Engineer: The starting design is a 71-residue minibinder against an HTH LytTR-type domain-containing protein from Lachnospiraceae.

The target sequence is MRRNRQLFINTRNRGITIDADKILYIESVSRKVKIHTMQEIVEAYAALGELERQLGGSFYRCHRGYLVNMAHIREYKSDCITLTGGDTVYLTKKKYGEFVNTYMWYLQNGGAFSV

The binder starts as QSAAAERASDILFDFLQSQVKEQGEVDLAAANAEYERVVATLSSPEDRAEVKFIFERIIKFFQRKAAKLRQ

This is the structural model for those sequences.
């Protein structure tokens, strides 16, 4: 049985549970993150590095300010990754080679298994 | 890659991201002014060259991002 990972964000006055499969990417803005989901953007106080550890292997840190869900990548170029829905995030030159290797492994290991 | 060049590049990235987020476009005059301010803090010619390369790269990225927002 495949287990969908959930991200729980506990803020001062609310708790928010987000299905990881619904997350497109997360960006860091000041001391907050913006979690871009298929339906909405959720803001919370959180560190991107902590979310990276919680979300695990389908998420890739392509820049200090961006964490992308490889399940939702539509396209990549030498300097950016495009998510479903059309949003782009920056991909550093330093990370490009590692990203391509990681993404190819992800696709080969059932990440985008298709006909 | 030096920690000083990395910090400088991060400052420039955040500056450009803020411009596009708030104004929908890159203000090249303001971006170049921020670049000069940041580069002035670097003593190493290697660091300055690296930051110049990165700045030109992120300018192109944010110009494309801004253009997509107008479509």
């Amino acid at each position: 049985m495949r287990r969908n990972r959930q991200l729980f964000i506990n803020t001062r006055n609310r708790g928010i549970t987000i299905d990881a499969d619904k997350i497109l990417y997360i960006e860091s803005v000041s001391r907050k993150v913006k979690i871009h989901t298929m339906q909405e953007i959720v803001e919370a106080y959180a560190a991107l590095g902590e979310l990276e550890r919680q979300l695990g292997g389908s998420f890739y840190r392509c820049h200090r300010g961006y964490l992308v869900n490889m399940a939702h990548i539509r396209e990549y170029k030498s300097d950016c990754i495009t998510l479903t829905g059309g949003d782009t995030v920056y991909l550093t030159k330093k990370k490009y080679g590692e990203f391509v290797n990681t993404y190819m492994w992800y696709l080969q290991n059932g990440g985008a298994f298709s006909v | 890659q030096s920690a000083a060049a990395e910090r400088a590049s991060d400052i420039l990235f955040d500056f450009l991201q803020s411009q596009v987020k708030e104004q929908g476009e890159v203000d090249l005059a303001a971006a170049n002014a921020e670049y000069e301010r940041v580069v002035a803090t670097l003593s190493s010619p290697e660091d300055r060259a690296e930051v110049k390369f990165i700045f030109e790269r992120i300018i192109k990225f944010f110009q494309r991002k801004a253009a997509k927002l107008r479509q």

How does it sit?

Analyst: The structures here are modelled, and every verdict on binding is a prediction drawn from them, with nothing measured. On binder helix 1, Asp10 and Asp14 form salt bridges with target Arg64, while Phe13 rests against target His63, Tyr66 and Tyr90. On helix 3, Arg57, Ile58 and Phe61 gather around target Tyr90, which lies in a strand. The binder's own Arg64 pairs with target Asp79.

Engineer: One variant changes binder Asp10 to Glu, Asp14 to Gln, Phe61 to Met and Lys65 to Thr. The aspartates hold target Arg64, Phe61 covers target Cys80, Thr88, Val89 and Tyr90, and Lys65 hydrogen-bonds to the target Thr88 backbone. What happens?

Analyst: It comes out far behind in the prediction, so the start remains the baseline, our best design so far. The binder cannot be placed reliably, and no single edit can take the blame.

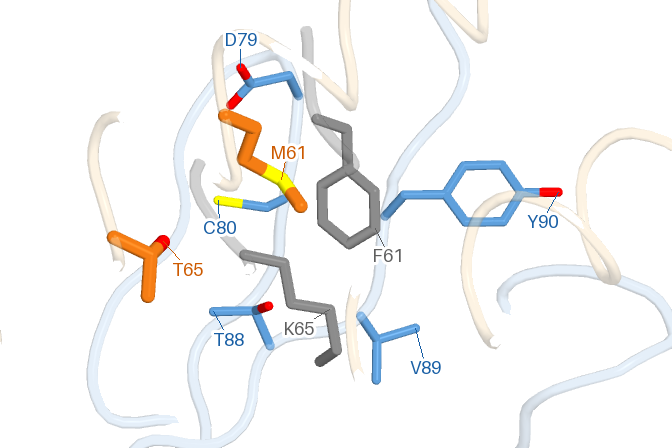
Binder Phe61 to Met and Lys65 to Thr near target Asp79, Cys80, Thr88, Val89 and Tyr90, with old side chains gray, new ones orange and target residues blue. Each close-up shows one of several predicted models, with close polar atoms joined by dashes; the text goes by what most predictions agree on, which may be fewer bonds.

Engineer: What about binder Phe61 to Val alone, over that same patch?

Analyst: The predicted effect is strongly negative, and the binder's position becomes uncertain. Valine is hydrophobic too, but probably too short to span the surface the ring covers.

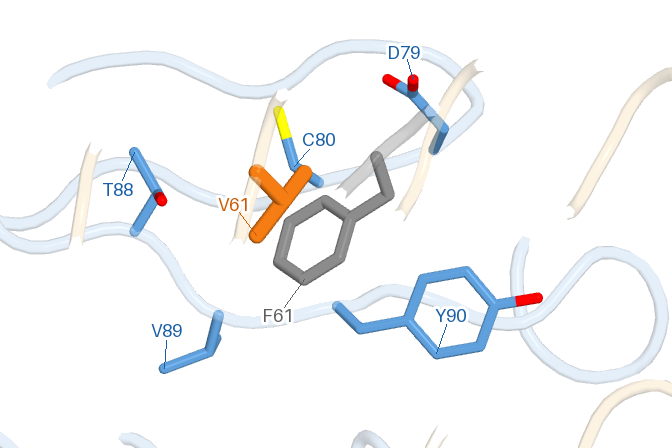
Binder Phe61 to Val, with target Asp79, Cys80, Thr88, Val89 and Tyr90.

Engineer: Binder Ile58 leans on target Tyr90. How does Ile58 to Thr fare?

Analyst: It falls behind in the prediction, with no dependable arrangement to inspect. A smaller, more polar side chain likely makes a poorer partner for the tyrosine ring.

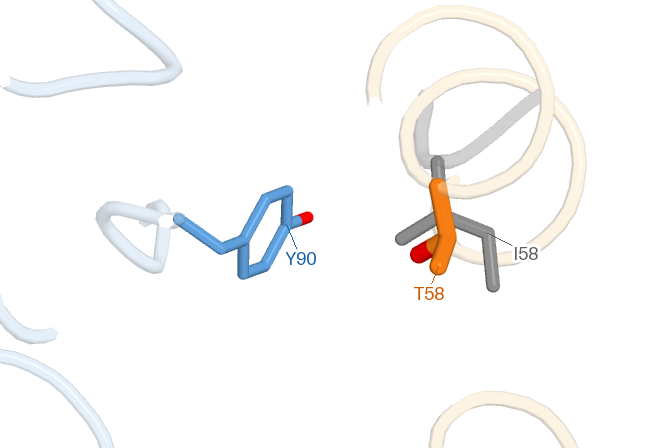
Binder Ile58 to Thr beside target Tyr90.

Engineer: On helix 1, binder Gln17 hydrogen-bonds to target Tyr66. What does Gln17 to Arg do?

Analyst: That variant comes out ahead in the prediction and becomes the baseline. Arg17 hydrogen-bonds to the backbone of target Ser28, though it also brings positive charge near target Arg64. Its longer reach may outweigh that repulsion.

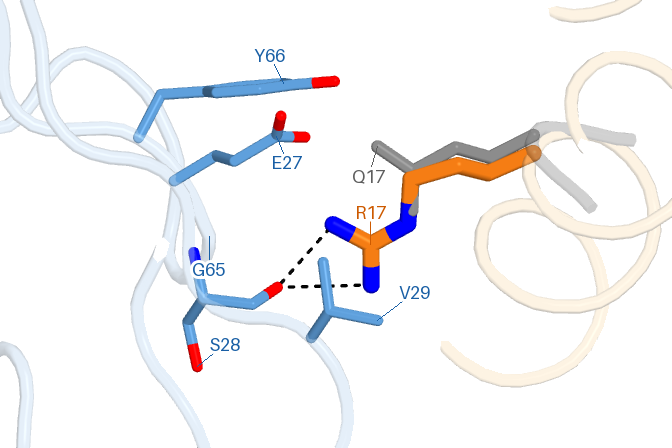
Binder Gln17 to Arg, with target Glu27, Ser28, Val29, Gly65 and Tyr66.

Engineer: Binder Ile54, on helix 3, has no consistent contact with the target. And Ile54 to Glu?

Analyst: The predicted effect is positive, so Glu54 joins Arg17 in the baseline. It hydrogen-bonds to target Tyr90 and the backbone of target Lys93, which suggests the carboxylate finds donors that isoleucine cannot use. Binder Arg57 also settles against Tyr90. Meanwhile, binder Asp10 loses its backbone hydrogen bond with target Arg64, and Arg17 no longer sits close to that charge.

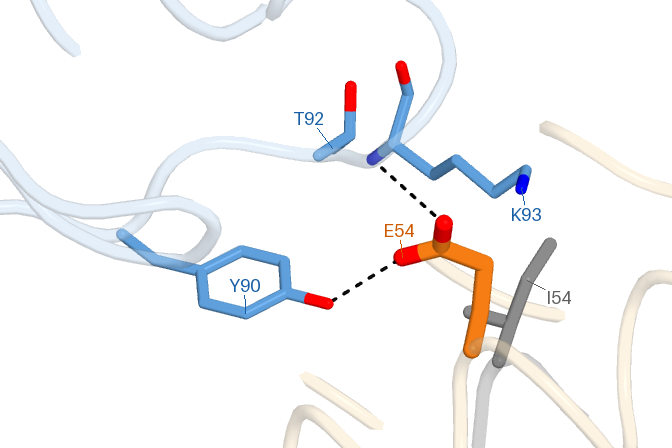
Binder Ile54 to Glu, with target Tyr90, Thr92 and Lys93.

Engineer: Binder Lys60, on the same helix, also lacks a regular partner on the target. What comes of Lys60 to Arg?

Analyst: The prediction is essentially level, and the baseline keeps lysine. Arginine finds no lasting contact either.

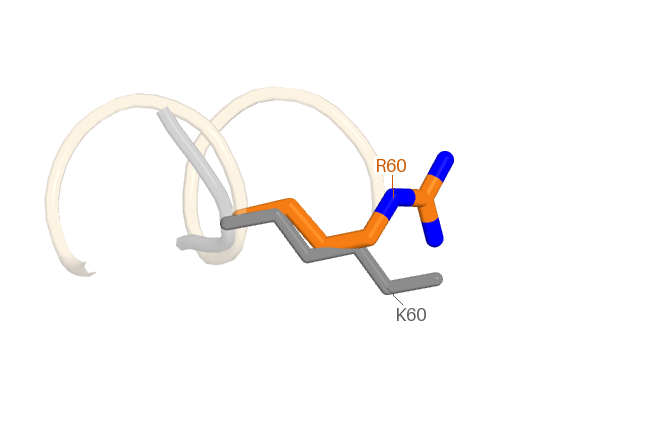
Binder Lys60 to Arg, with no target residue close enough to draw.

Engineer: Take binder Asp10 to Ser, Asp14 to Leu, Arg57 to Phe and Phe61 to Leu together. The aspartates pair with target Arg64, and Phe61 covers its strand patch. Arg57 hydrogen-bonds to target Tyr90 and the Ser78 and Leu91 backbones, while lying against Asp79, Tyr90 and Lys93.

Analyst: This lands far behind in the prediction, without a trustworthy placement. Stripping out charged partners and shrinking position 61 plausibly loosens both helices, but the contributions cannot be separated.

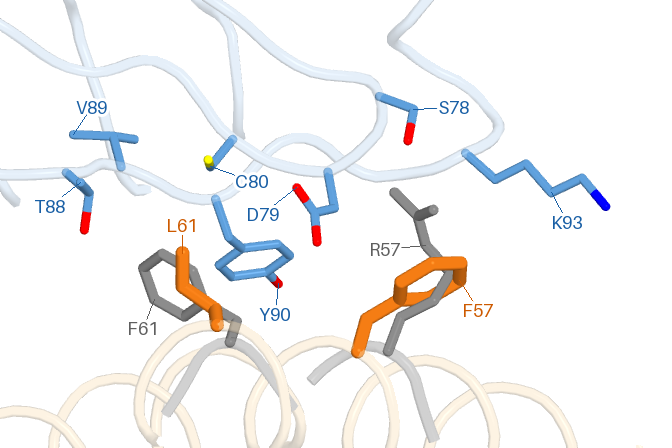
Binder Arg57 to Phe and Phe61 to Leu, with target residues including Ser78, Asp79, Cys80 and Tyr90.

Engineer: How about binder Glu50 to Asp, at a helix 3 position with no stable target contact?

Analyst: The predicted effect is neutral, so Glu50 stays. Aspartate remains unengaged. Binder Lys68 picks up a hydrogen bond to the target Gly86 backbone, with no evident benefit.

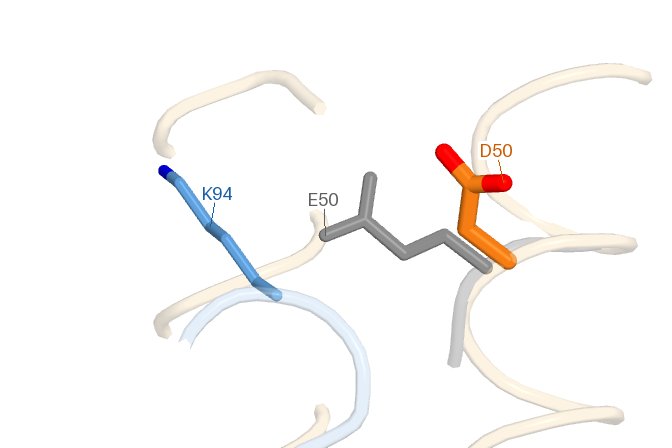
Binder Glu50 to Asp, shown with target Lys94.

Engineer: Another variant combines binder Phe13 to Val, Asp14 to Gln, Arg57 to Leu and Ile58 to Met. Phe13 meets target His63, Tyr66 and Tyr90, Asp14 pairs with target Arg64, Arg57 has its hydrogen-bond network, and Ile58 touches target Tyr90. Where does it end up?

Analyst: Far behind the baseline in the prediction. Val13 retains only Tyr90, Gln14 just brushes target Gly65, and Leu57 grazes Tyr90, though Met58 still rests on it. Binder Asp10 also lets go of target Arg64, and Phe61 of target Val89. The cost probably reflects this broad thinning of the interface.

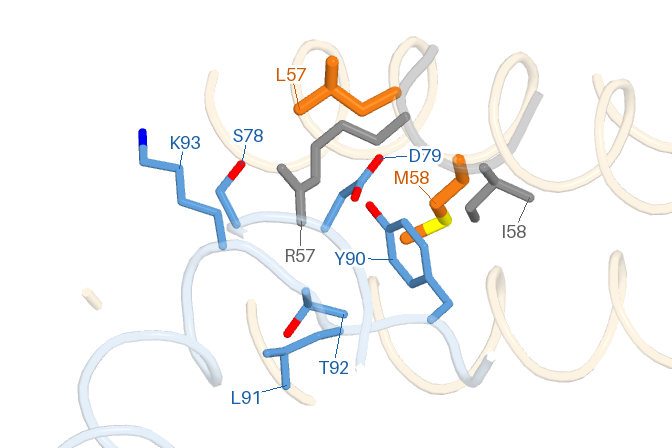
Binder Arg57 to Leu and Ile58 to Met, with target residues including Ser78, Asp79, Tyr90 and Leu91.

Engineer: Near the end of helix 3, binder Lys68 only skims target Gly86 and Thr88. What about Lys68 to Arg?

Analyst: The prediction hardly moves, and the edit is not kept. Arginine skims the same residues, apparently adding little at this edge.

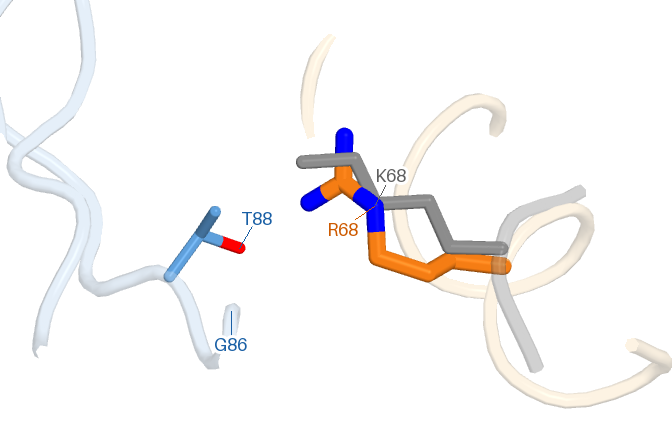
Binder Lys68 to Arg near target Gly86 and Thr88.

Engineer: And binder Arg57 to Trp alone, where arginine hydrogen-bonds to target Ser78, Tyr90 and Leu91?

Analyst: There is a large negative predicted effect. Tryptophan lies against target Ser78, Asp79 and Lys93, but the hydrogen bonds vanish. Bulk seemingly cannot replace a guanidinium group, which donates in several directions at once.

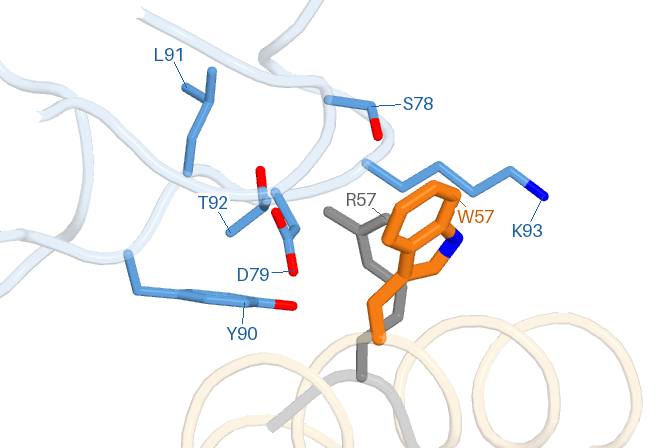
Binder Arg57 to Trp, with target Ser78, Asp79 and Tyr90 through Lys93.

Engineer: Starting from that same network, what does binder Arg57 to Leu give?

Analyst: It too comes out far behind in the prediction. Leucine makes only glancing contact with target Asp79 and Tyr90. Together, these single edits suggest the site needs both arginine's reach and its polar tip.

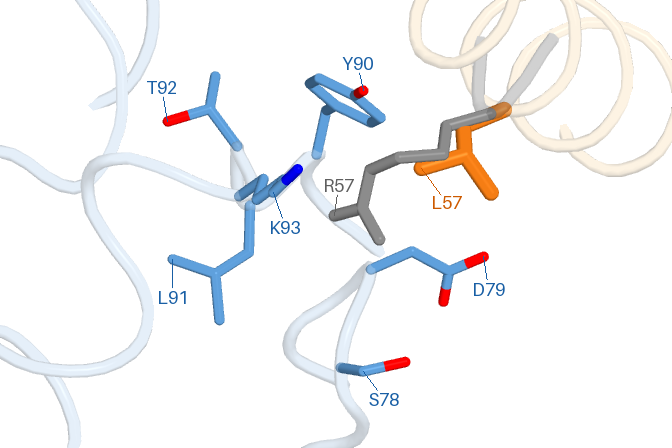
Binder Arg57 to Leu, with target Ser78, Asp79 and Tyr90 through Lys93.

Engineer: Binder Phe13 nestles against target His63, Tyr66 and Tyr90. How does Phe13 to Trp do?

Analyst: The prediction puts it far behind. Tryptophan touches the same residues, and binder Lys68 gains a hydrogen bond to the target Gly86 backbone, so the contacts don't explain the drop. The larger ring may fit awkwardly.

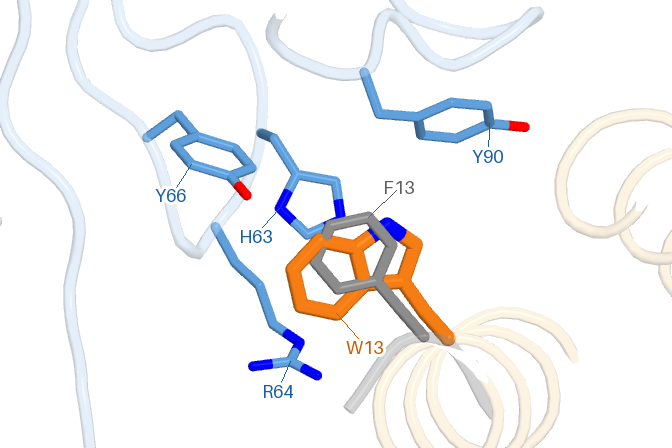
Binder Phe13 to Trp, with target His63, Arg64, Tyr66 and Tyr90.

Engineer: On helix 3, binder Phe53 lies against target Lys93. What follows from Phe53 to Tyr?

Analyst: No appreciable predicted change, so Phe53 remains. Tyrosine keeps that contact, and its hydroxyl seems to add nothing. The bond from binder Lys68 to target Gly86 appears here as well.

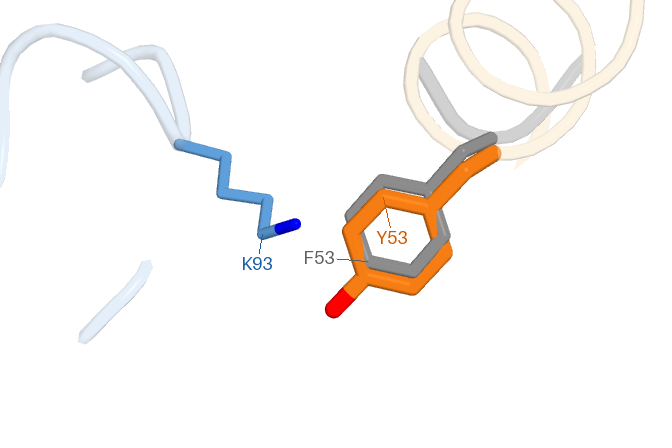
Binder Phe53 to Tyr beside target Lys93.

Engineer: Consider binder Gln1 to Ser, Phe13 to His, Arg17 to Lys and Lys21 to Ile. Gln1, in the opening loop, grazes target Lys94, and Phe13 meets its aromatic cluster. In the current baseline, Arg17 hydrogen-bonds to target Tyr66, and Lys21, also on helix 1, sits near the like charge of target Lys34.

Analyst: The variant comes out ahead in the prediction, and all four edits enter the baseline. Ser1 rests against target Lys94. His13 keeps the cluster contacts and adds a hydrogen bond to target Tyr66. Lys17 forms a salt bridge with target Glu27 and hydrogen-bonds to the Ser28 backbone, while Ile21 lightly touches target Val29. Better charge matching and a compact polar ring could both help, but no edit is isolated.

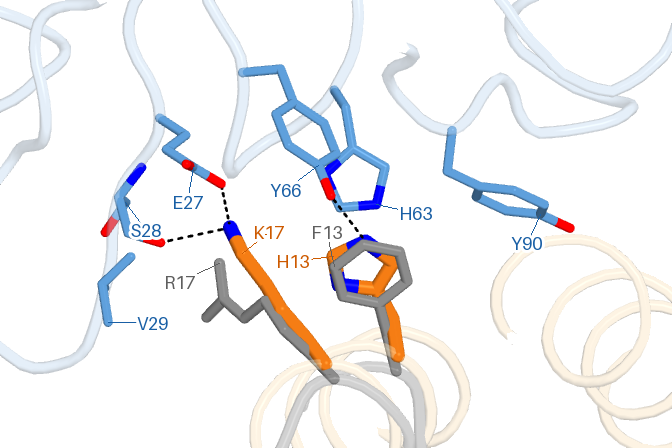
Binder Phe13 to His and Arg17 to Lys, with target Glu27, Ser28, Val29, His63, Tyr66 and Tyr90.

Engineer: What about binder Glu6 to Ala, Glu54 to Asp, Phe61 to His and Lys65 to Pro? Glu6, on helix 1, forms a salt bridge with target Lys94, and Glu54 engages target Tyr90, Thr92 and Lys93. Phe61 covers its strand patch, and Lys65 hydrogen-bonds to the backbone and side chain of target Thr88.

Analyst: The predicted effect is heavily negative, and no convincing complex emerges. Proline may distort helix 3, and the other edits may sacrifice charge pairing, reach or hydrophobic packing, but their shares are unknown.

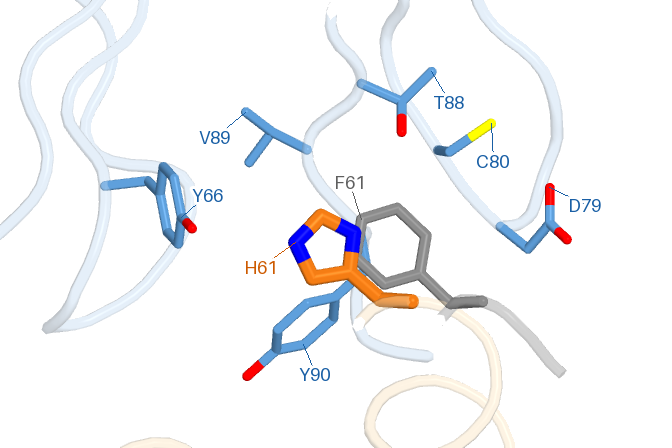
Binder Phe61 to His, with target Tyr66, Asp79, Cys80, Thr88, Val89 and Tyr90.

Engineer: And binder Lys65 to Phe alone, given those bonds to target Thr88?

Analyst: It comes out behind in the prediction, so lysine stays. The ring scarcely reaches Thr88 and cannot donate those hydrogen bonds, which likely contributes. Elsewhere, hydrogen bonds shuffle: binder Ser1 gains one to target Lys94, His13 loses its bond to target Tyr66, and Lys17 switches from target Ser28 to Tyr66.

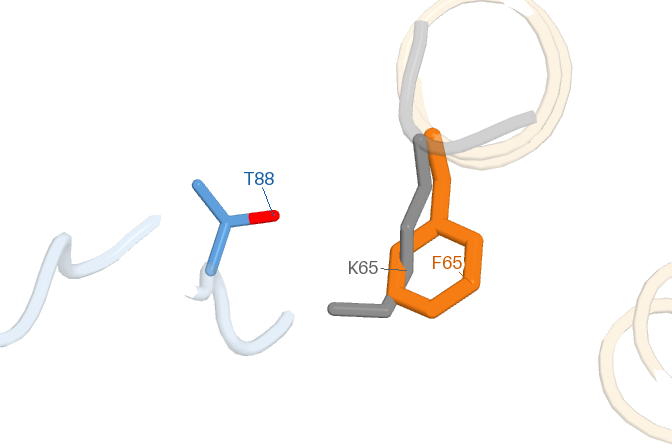
Binder Lys65 to Phe beside target Thr88.

Engineer: Which design is best overall?

Analyst: The one carrying Gln1 to Ser, Phe13 to His, Gln17 to Lys, Lys21 to Ile and Ile54 to Glu. It comes out far ahead of the start in the prediction, with a confidently modelled interface.

Its sequence is SSAAAERASDILHDFLKSQVIEQGEVDLAAANAEYERVVATLSSPEDRAEVKFEFERIIKFFQRKAAKLRQ

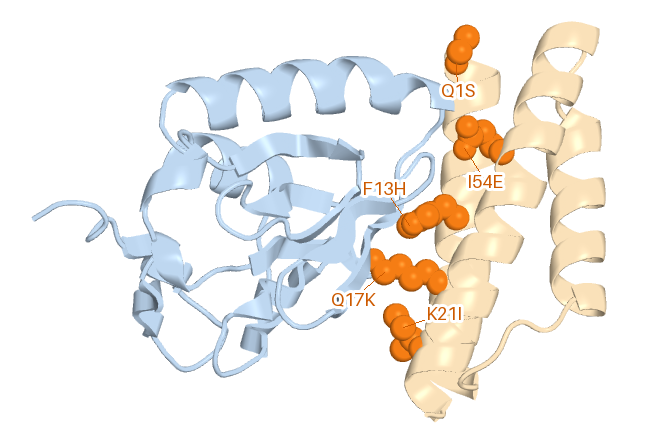
The whole final complex, with the target pale blue, the binder pale orange and side chains that differ from the start as orange spheres.

Engineer: So what does this target want from a binder?

Analyst: The predictions favor surrounding target Tyr90 with both packing and hydrogen bonds. On binder helix 3, that means a broad hydrophobic ring at Phe61, a nonpolar Ile58, Arg57 reaching the target backbone, and an acceptor at Glu54. Alongside them, binder Lys65 donates to target Thr88, and binder Arg64 pairs with target Asp79.

On helix 1, the favored design matches charges: Glu6 faces target Lys94, Asp10 and Asp14 face target Arg64, and Lys17 faces target Glu27. It also has a compact ring at 13 and an uncharged residue at 21, although the acids, His13, Lys17 and Ile21 are assessed only in combinations.

Conservative swaps at binder positions 50, 53, 60 and 68 make little predicted difference. The predictions argue against tryptophan at 13, smaller residues such as threonine at 58 or valine at 61, and trading the polar tips of Arg57 or Lys65 for hydrophobic side chains.